Researcher: The target is an ADP-ribosylglycohydrolase family protein: MFGAIIGDTVGSIYEGQQARIKTKDFPFFGLACRYTDDSVCTAAVADILLHNLPPAETMQKWCRTHPRRGYSRIFTQWVYLDEPEPYNLFYNGAAMRVSPAAFLNREELNTALAASDKVTEITHNHPEGMKGARATTHAIWLAFHGESPDSIRKVITAEYGYELSQTVDEIRQHYAFDMTCQGTVPPAIACALEATSFEDAVRNAVSLGGDSDTLAAIAGPIAEALHGIPDEIREQAESRYLTDALGAPQDVLSITREMYQAAAERK

The starting nanobody, numbered sequentially along its chain, is: QLQLVESGGGLVQAGGSLRLSCTASGSAYQMGWFRQGPGKEREFVAVIDLSTGITWYVDSVKGRFTISRDNAKNTLYLQMNSLKSEDTAVYYCAAQKIIGGITTEYWGKGTRVTVSS

A model of the two together, with the target as the first chain:
């Protein structure tokens, strides 16, 4: 879960058309970095799964209490419906928020995938949306079970049909902004699987010059499962980016800590 | 140790303009302006990457505020136009350096901006 939040935060300043970069040479945490809707939705997913809450209503509550975090227009309309229904979307928002499903369900793959479906289908019930969320959850789950990057690549290719054979350098040369699951999830997985560390994975994702916070929010939890998160990176995220001011509400940080405590207890 | 000194704050009527200055004692990778209004959390206002020239603004100031730099004077500016009462805050200059692979932030003491209606 920290992997998704840190990826979102690091990439947050590079997603705009005028701000996109094609290099890994940038300060990891920039002055203007902030968590966005990717992290709010991830926190909502954690709350849903930890407390067995109604998925649609809980997602709406989290987003309504964290306004102006960069929600898409279509998602904002859904957030304020009295009777929320899925809107058949295949955008990468399905995959960016699902990491708690794998973190909380390490014993059984099918349980992790069912949890992923439960929190995806409330908005992104298009086959490509469901597939992108499942593939992300599945990659994280395999990484927690000690599977090598090459093994993860083979399994995800076989199960979901994604093209994962290109290097990050090859992808970067021609990759452009893409908000679809099929255009975001495969490159993000490739960025995580090629990486040598958590920081390297997030830098790979941002360097593609696409939807940078979402690419990094997908790559980050996979890289977390493979490499862990260095203490200095996690501590900076907690103290600077998840704590807005002294005495301000820290509900995203609080639910994140609760999720890791529950994950450790579930073995 | 990077030193940051802000100036240019004051009282201004709504619709008016102010220019804030921040003089830095050395170089940085990024510099920017943050503000804290009465009873509010500190928020980012505008940031510039000094190597690329890429700028970022909070949505509430886009089109009204402009961040710029004078490299010869080692000075950061914030031009604030069409000021609103909501812009009333203490404005802080901030800079980011990387020392030994570690990101370090430096902060000025702030300059007060008051927008009267």
């Amino acid at each position: 879960m920290f992997g998704a939040i840190i990826g979102d935060t690091v990439g947050s300043i590079y997603e705009g058309q005028q701000a996109r970069i094609k290099t890994k040479d940038f300060p990891f945490f920039g002055l203007a970095c902030r968590y966005t809707d990717d992290s709010v939705c991830t926190a909502a997913v954690a709350d849903i799964l930890l407390h067995n809450l109604p998925p649609a209503e809980t997602m709406q509550k989290w987003c309504r209490t964290h306004p102006r975090r960069g929600y898409s227009r279509i998602f904002t309309q859904w957030v304020y419906l009295d009777e929320p229904e899925p809107y058949n979307l295949f955008y990468n928002g399905a995959a960016m928020r699902v990491s708690p499903a794998a973190f909380l369900n390490r014993e059984e793959l099918n349980t992790a995938l069912a949890a992923s479906d439960k929190v995806t289908e409330i908005t992104h019930n298009h086959p490509e949306g469901m597939k992108g969320a499942r593939a992300t959850t599945h990659a994280i789950w395999l990484a927690f079970h000690g599977e090598s990057p090459d093994s993860i690549r083979k399994v995800i290719t076989a199960e979901y049909g994604y093209e994962l054979s290109q290097t990050v350098d090859e992808i970067r040369q021609h990759y452009a902004f893409d908000m679809t699951c099929q255009g975001t999830v495969p490159p993000a997985i490739a960025c995580a699987l090629e990486a040598t560390s958590f920081e390297d994975a997030v830098r790979n994702a941002v360097s593609l010059g696409g939807d940078s916070d979402t690419l990094a929010a997908i790559a980050g939890p996979i890289a977390e499962a493979l490499h862990g998160i260095p203490d200095e990176i996690r501590e900076q995220a907690e103290s600077r980016y998840l704590t807005d001011a002294l005495g301000a509400p820290q509900d995203v940080l609080s639910i994140t800590r609760e999720m890791y405590q529950a994950a450790a207890e579930r073995k | 140790q990077l030193q940051l000194v802000e100036s240019g704050g004051g009282l201004v009527q709504a619709g008016g303009s102010l220019r804030l200055s921040c003089t830095a004692s050395g170089s940085a990778y990024q510099m920017g302006w943050f503000r804290q209004g009465p009873g509010k959390e500190r928020e980012f206002v505008a940031v510039i990457d000094l190597s690329t020239g890429i700028t970022w603004y909070v949505d509430s100031v886009k089109g009204r505020f402009t961040i710029s730099r004078d490299n010869a004077k080692n000075t950061l500016y914030l031009q604030m136009n069409s000021l609103k009462s909501e812009d009333t805050a203490v404005y802080y200059c901030a800079a980011q350096k990387i020392i030994g692979g570690i990101t370090t932030e430096y902060w000025g003491k702030g300059t007060r901006v008051t927008v009267s209606s």

Modeller: Every structure and binding outcome here comes from computational prediction, not measurement.

Researcher: Rate the binder swap T103Q: is it predicted to help, hurt, or be neutral?

Modeller: It helps. T103 only grazes target F29 and Q236, whereas Q103 lies against the target loop at P27, F28 and F29 and hydrogen-bonds to the backbone of F28 and F29. The longer side chain probably supplies the necessary reach. This variant becomes the working design.

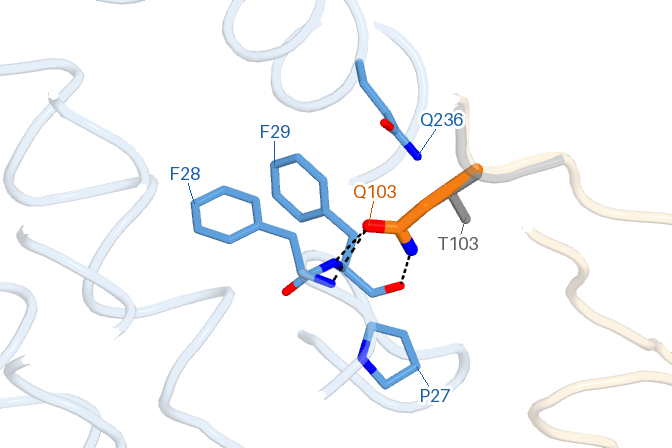
T103Q with the old side chain in gray, the new one in orange, and target P27, F28, F29 and Q236 in blue. Only one of the repeated predictions is pictured each time, with dashes for its possible hydrogen bonds; some don't hold up in repeat predictions, and the text doesn't count them.

Researcher: Would a variant with Q103Y and E105D be expected to bind less well than the working design?

Modeller: No, better, so both are kept. Y103 still covers the loop and bonds to target F28's backbone, losing the F29 bond but gaining a backbone hydrogen bond with Q236. D105 retains the salt bridge to target R240 but leaves L31. Binder G101 and I102 pick up target Q236 and E232 respectively, while binder W56 loses target Y14. Neither swap can be credited alone.

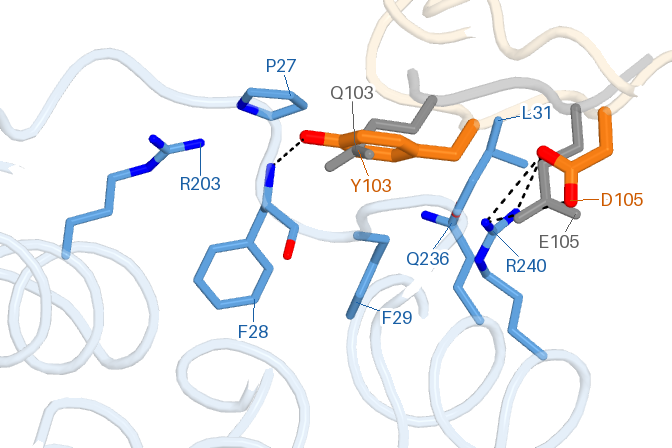
Q103Y and E105D among target residues including P27, F28, F29, L31, Q236 and R240.

Researcher: Is predicted binding worse or better with G101H?

Modeller: Neither; it is about the same. Histidine makes the same backbone hydrogen bond to target Q236 as glycine, and its ring adds no evident contact. The working design keeps G101.

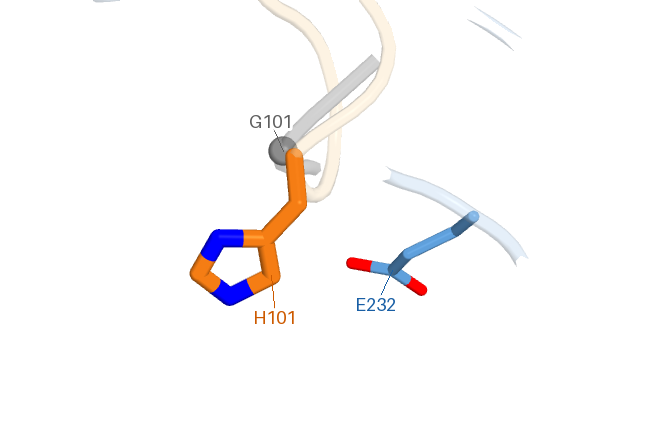
G101H with target E232.

Researcher: How does Y29R rate in the predictions: helpful, harmful, or neutral?

Modeller: Helpful, and it is carried forward. Both side chains rest against target P27, so the local contacts don't explain the gain. Elsewhere, binder W56 regains target Y14, binder Y103 shifts its backbone bond from target Q236 to R240, and binder G101 and I102 lose their contacts.

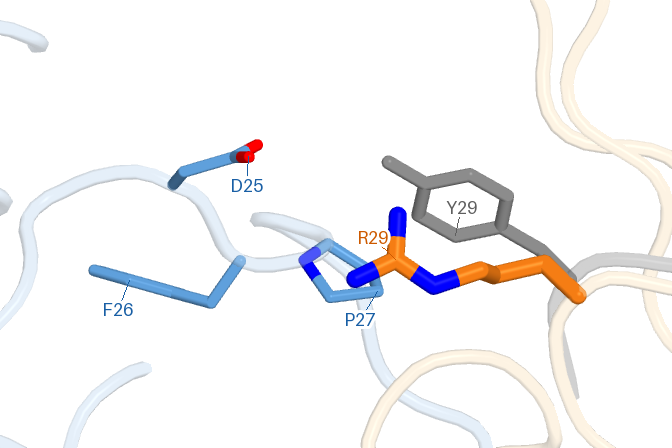
Y29R with target D25, F26 and P27.

Researcher: Would Y103V be predicted to bind less well than the working design?

Modeller: Yes, less well. Tyrosine's packing along the target loop disappears, as do its hydrogen bonds to F28 and R240. Valine merely brushes target F29, Q236 and R240. Like the original threonine, it is short and branches near the backbone, which suggests inadequate reach again. Y103 stays.

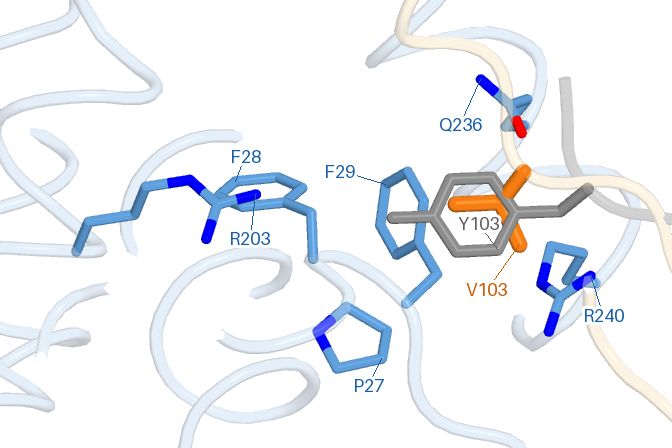
Y103V with target P27, F28, F29, R203, Q236 and R240.

Researcher: Is modelled binding worse or better with I54K and Y103N together?

Modeller: Worse, and the binder sits differently. Position 54 trades a nonpolar contact with target A19 for a salt bridge to D25. N103 meets target R240 and Y241 instead of the loop that tyrosine covers. A new salt bridge evidently needn't improve an interface, though the changed pose and paired swaps obscure the cause. Neither is kept.

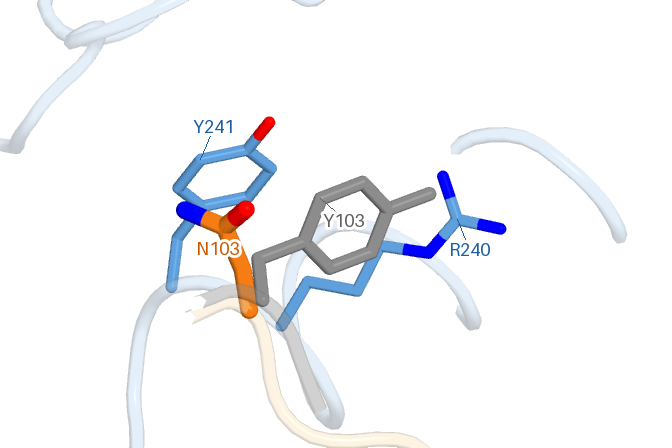
Y103N with target R240 and Y241, the old binder laid onto the new pose.

Researcher: Rate the predicted effect of Y103F: helps, hurts, or neutral?

Modeller: Roughly neutral. Removing the hydroxyl costs the bond to target F28, but the ring still covers P27, F28 and F29 and also leans on R240. Its backbone bond moves to target Q236, the contacts of binder G101 and I102 return, and binder I54 loses target A19. Covering the loop may matter more than the hydroxyl does. The working design keeps tyrosine.

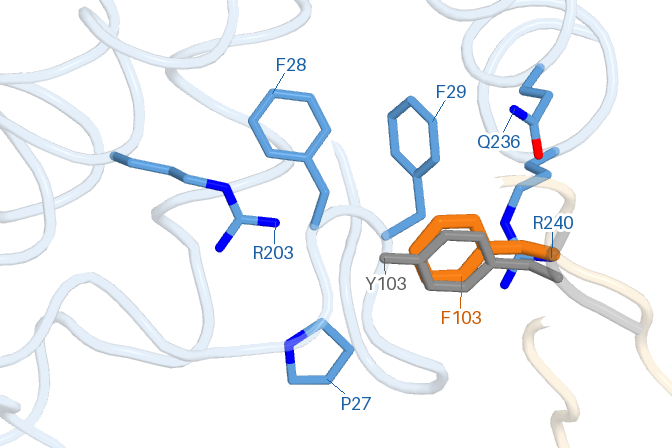
Y103F with target P27, F28, F29, R203, Q236 and R240.

Researcher: Would G101F with D105E be expected to bind less well?

Modeller: Yes, less well, so both are dropped. G101 has no steady contact, and phenylalanine only skims target E199 and E232. E105 keeps the salt bridge to target R240 and adds contact with L31, while binder Y103 loses its backbone bond to R240. That loss, or giving up glycine's flexibility, could contribute, but the swaps' effects can't be separated.

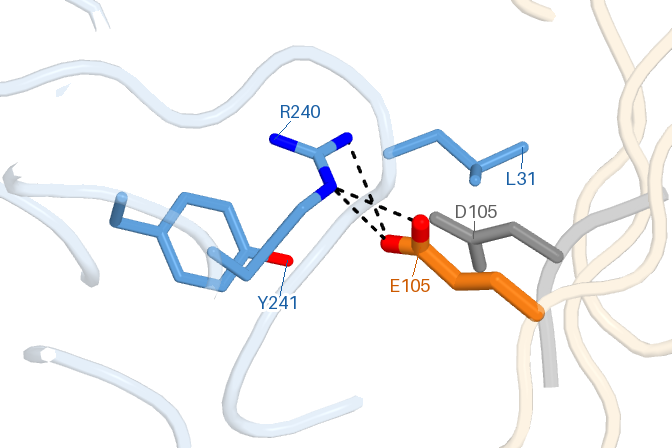
D105E with target L31, R240 and Y241.

Researcher: Is computed binding worse or better with T52L and Y103E?

Modeller: Better, and both enter the working design. E103 preserves tyrosine's loop packing and bonds to target F28 and R240, and adds a hydrogen bond to F29's backbone. A carboxylate is well suited to accepting bonds from backbone NH groups. T52 has no steady partner, while L52 lightly brushes target I21, T23, D25 and F26. Either swap, or both, could be responsible.

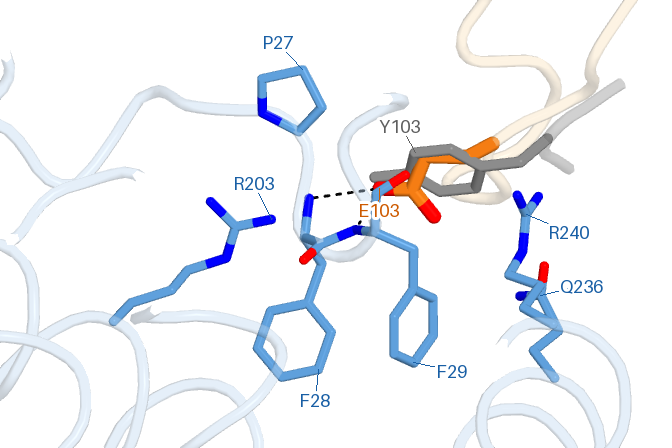
Y103E with target P27, F28, F29, R203, Q236 and R240.

Researcher: Rate Q96W with E103V: predicted to help, hurt, or be neutral?

Modeller: It hurts badly. W96 spreads over target F29, G30 and L31 but lacks glutamine's hydrogen bond to F29's backbone. V103 gives up all of glutamate's loop contacts, retaining only the backbone bond to target R240. Added bulk apparently fails to replace the polar grip on this loop, though each swap's share is unknown. Q96 and E103 stay.

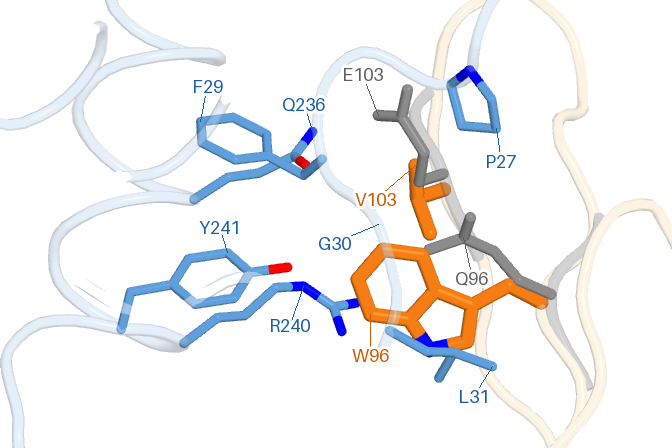
Q96W and E103V among target residues including P27, F29, G30, L31 and R240.

Researcher: Would R29K with D105S be modelled as binding less well than the working design?

Modeller: Yes, far less well. In the working design, R29 now forms a salt bridge with target D25 and bonds to its backbone, besides resting on P27. Lysine keeps only a faint touch on P27. Serine loses aspartate's salt bridge to target R240 and scarcely reaches L31. The lost charge pairs plausibly explain the drop, but neither is isolated. Both swaps are discarded.

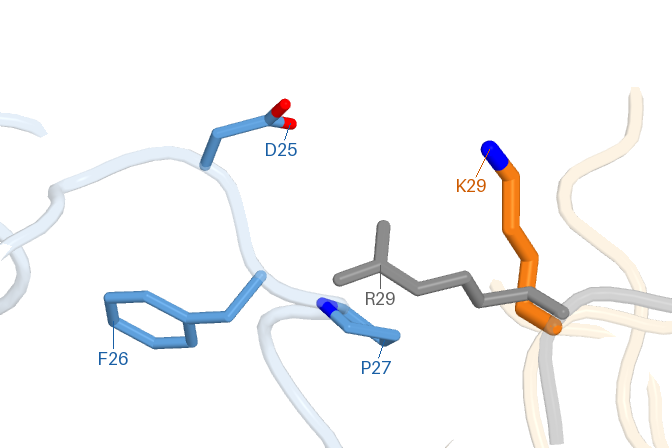
R29K with target D25, F26 and P27.

Researcher: Is predicted binding worse or better with A94I?

Modeller: Neither; it is essentially unchanged. Isoleucine presses against target L31, which alanine hardly reaches, and binder W56 gains contact with target A32. The extra packing brings no clear benefit, so A94 stays.

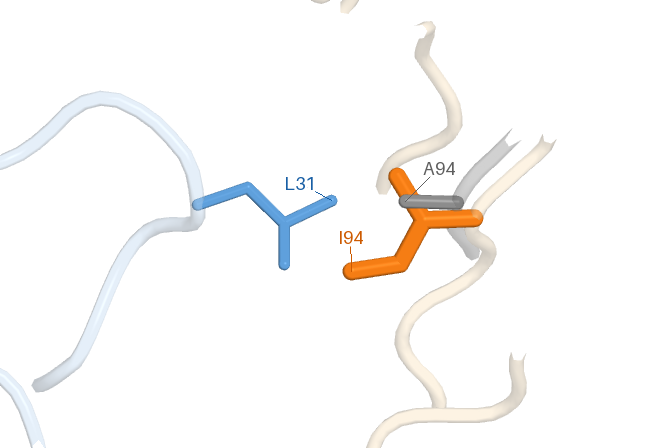
A94I with target L31.

Researcher: Rate G32D in the predictions: helps, hurts, or neutral?

Modeller: It hurts greatly. Binder G32 just grazes target L31, and with aspartate the binder can't be placed reliably, so there are no new contacts to interpret. Possibly a charged side chain fits poorly so near that nonpolar leucine. G32 stays.

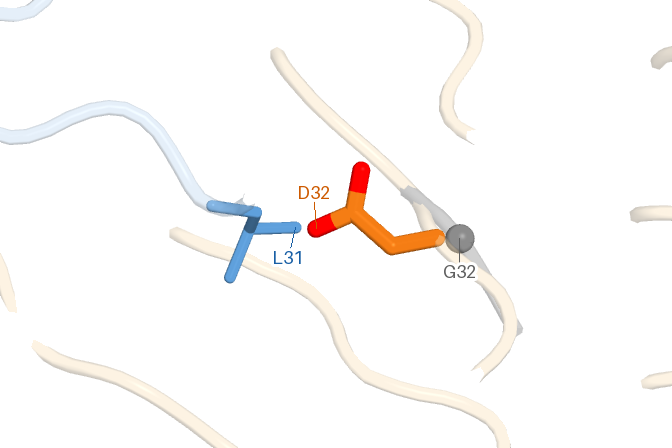
G32D with target L31, the variant laid onto the earlier design's pose.

Researcher: Would W56I with T104P be expected to bind less well?

Modeller: Yes, much less well. I56 touches target I13 and A19 but loses tryptophan's hydrogen bond to I13's backbone and its contact with Y14. P104 loses threonine's light touch on target R240. Binder I98 and E103 both leave target P27, and E103 loses its bond to F28, perhaps because proline reshapes the binder loop. New contacts from binder I99, I102 and D105 to target F26, Q236 and L31 respectively don't compensate. Either swap could drive the loss, and neither is kept.

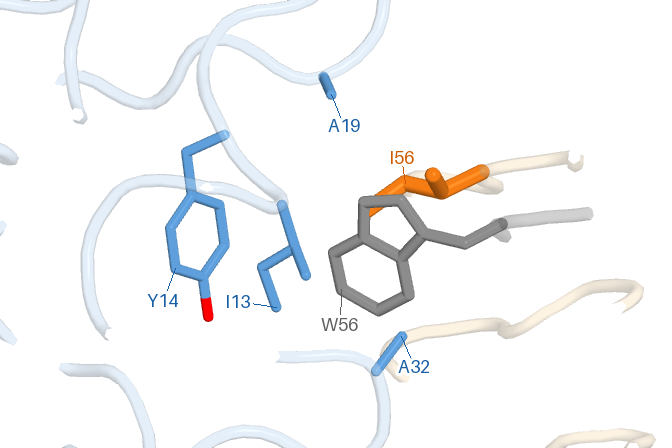
W56I with target I13, Y14, A19 and A32.

Researcher: Which design ranks best overall?

Modeller: The working design with Y29R, T52L, T103E and E105D relative to the start. It is predicted to bind far better than the starting nanobody, with a confidently modelled interface: QLQLVESGGGLVQAGGSLRLSCTASGSARQMGWFRQGPGKEREFVAVIDLSLGITWYVDSVKGRFTISRDNAKNTLYLQMNSLKSEDTAVYYCAAQKIIGGIETDYWGKGTRVTVSS

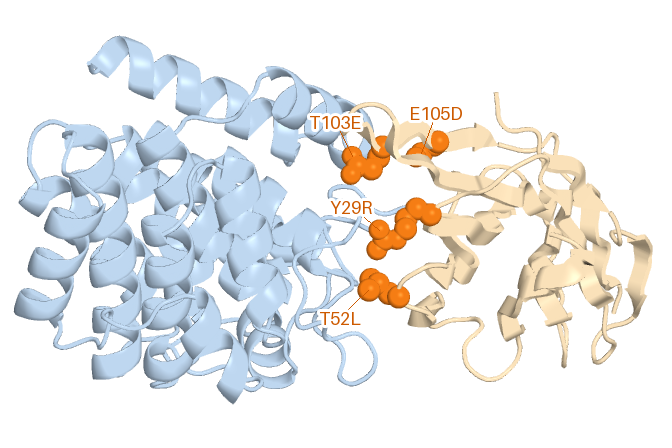
The final complex, with the target pale blue, the binder pale orange, and side chains that differ from the start as orange spheres.

Researcher: What does this target want from a binder?

Modeller: The predictions favor a grip on the target loop from D25 to A32, combining packing with hydrogen bonds to its backbone. Binder 103 gives the clearest evidence: glutamine, glutamate, tyrosine and phenylalanine reach the loop, whereas threonine and valine fall short. Binder Q30 and Q96 bond to the loop's backbone, while nonpolar F34, F44, V47 and I98 between them cover target P27, L31 and A32.

Around that core, the favored design pairs binder R29 with target D25, binder D105 with target R240, and binder W56 with target I13 and Y14. The case for those particular interactions, like that for binder Q96 and L52, rests on paired swaps and is less certain.

The predictions argue against short branched residues at binder 103 and aspartate at 32. More tentatively, they disfavor proline at 104, removing the charge pairs, and trading hydrogen bonds to the target backbone for nonpolar contact alone.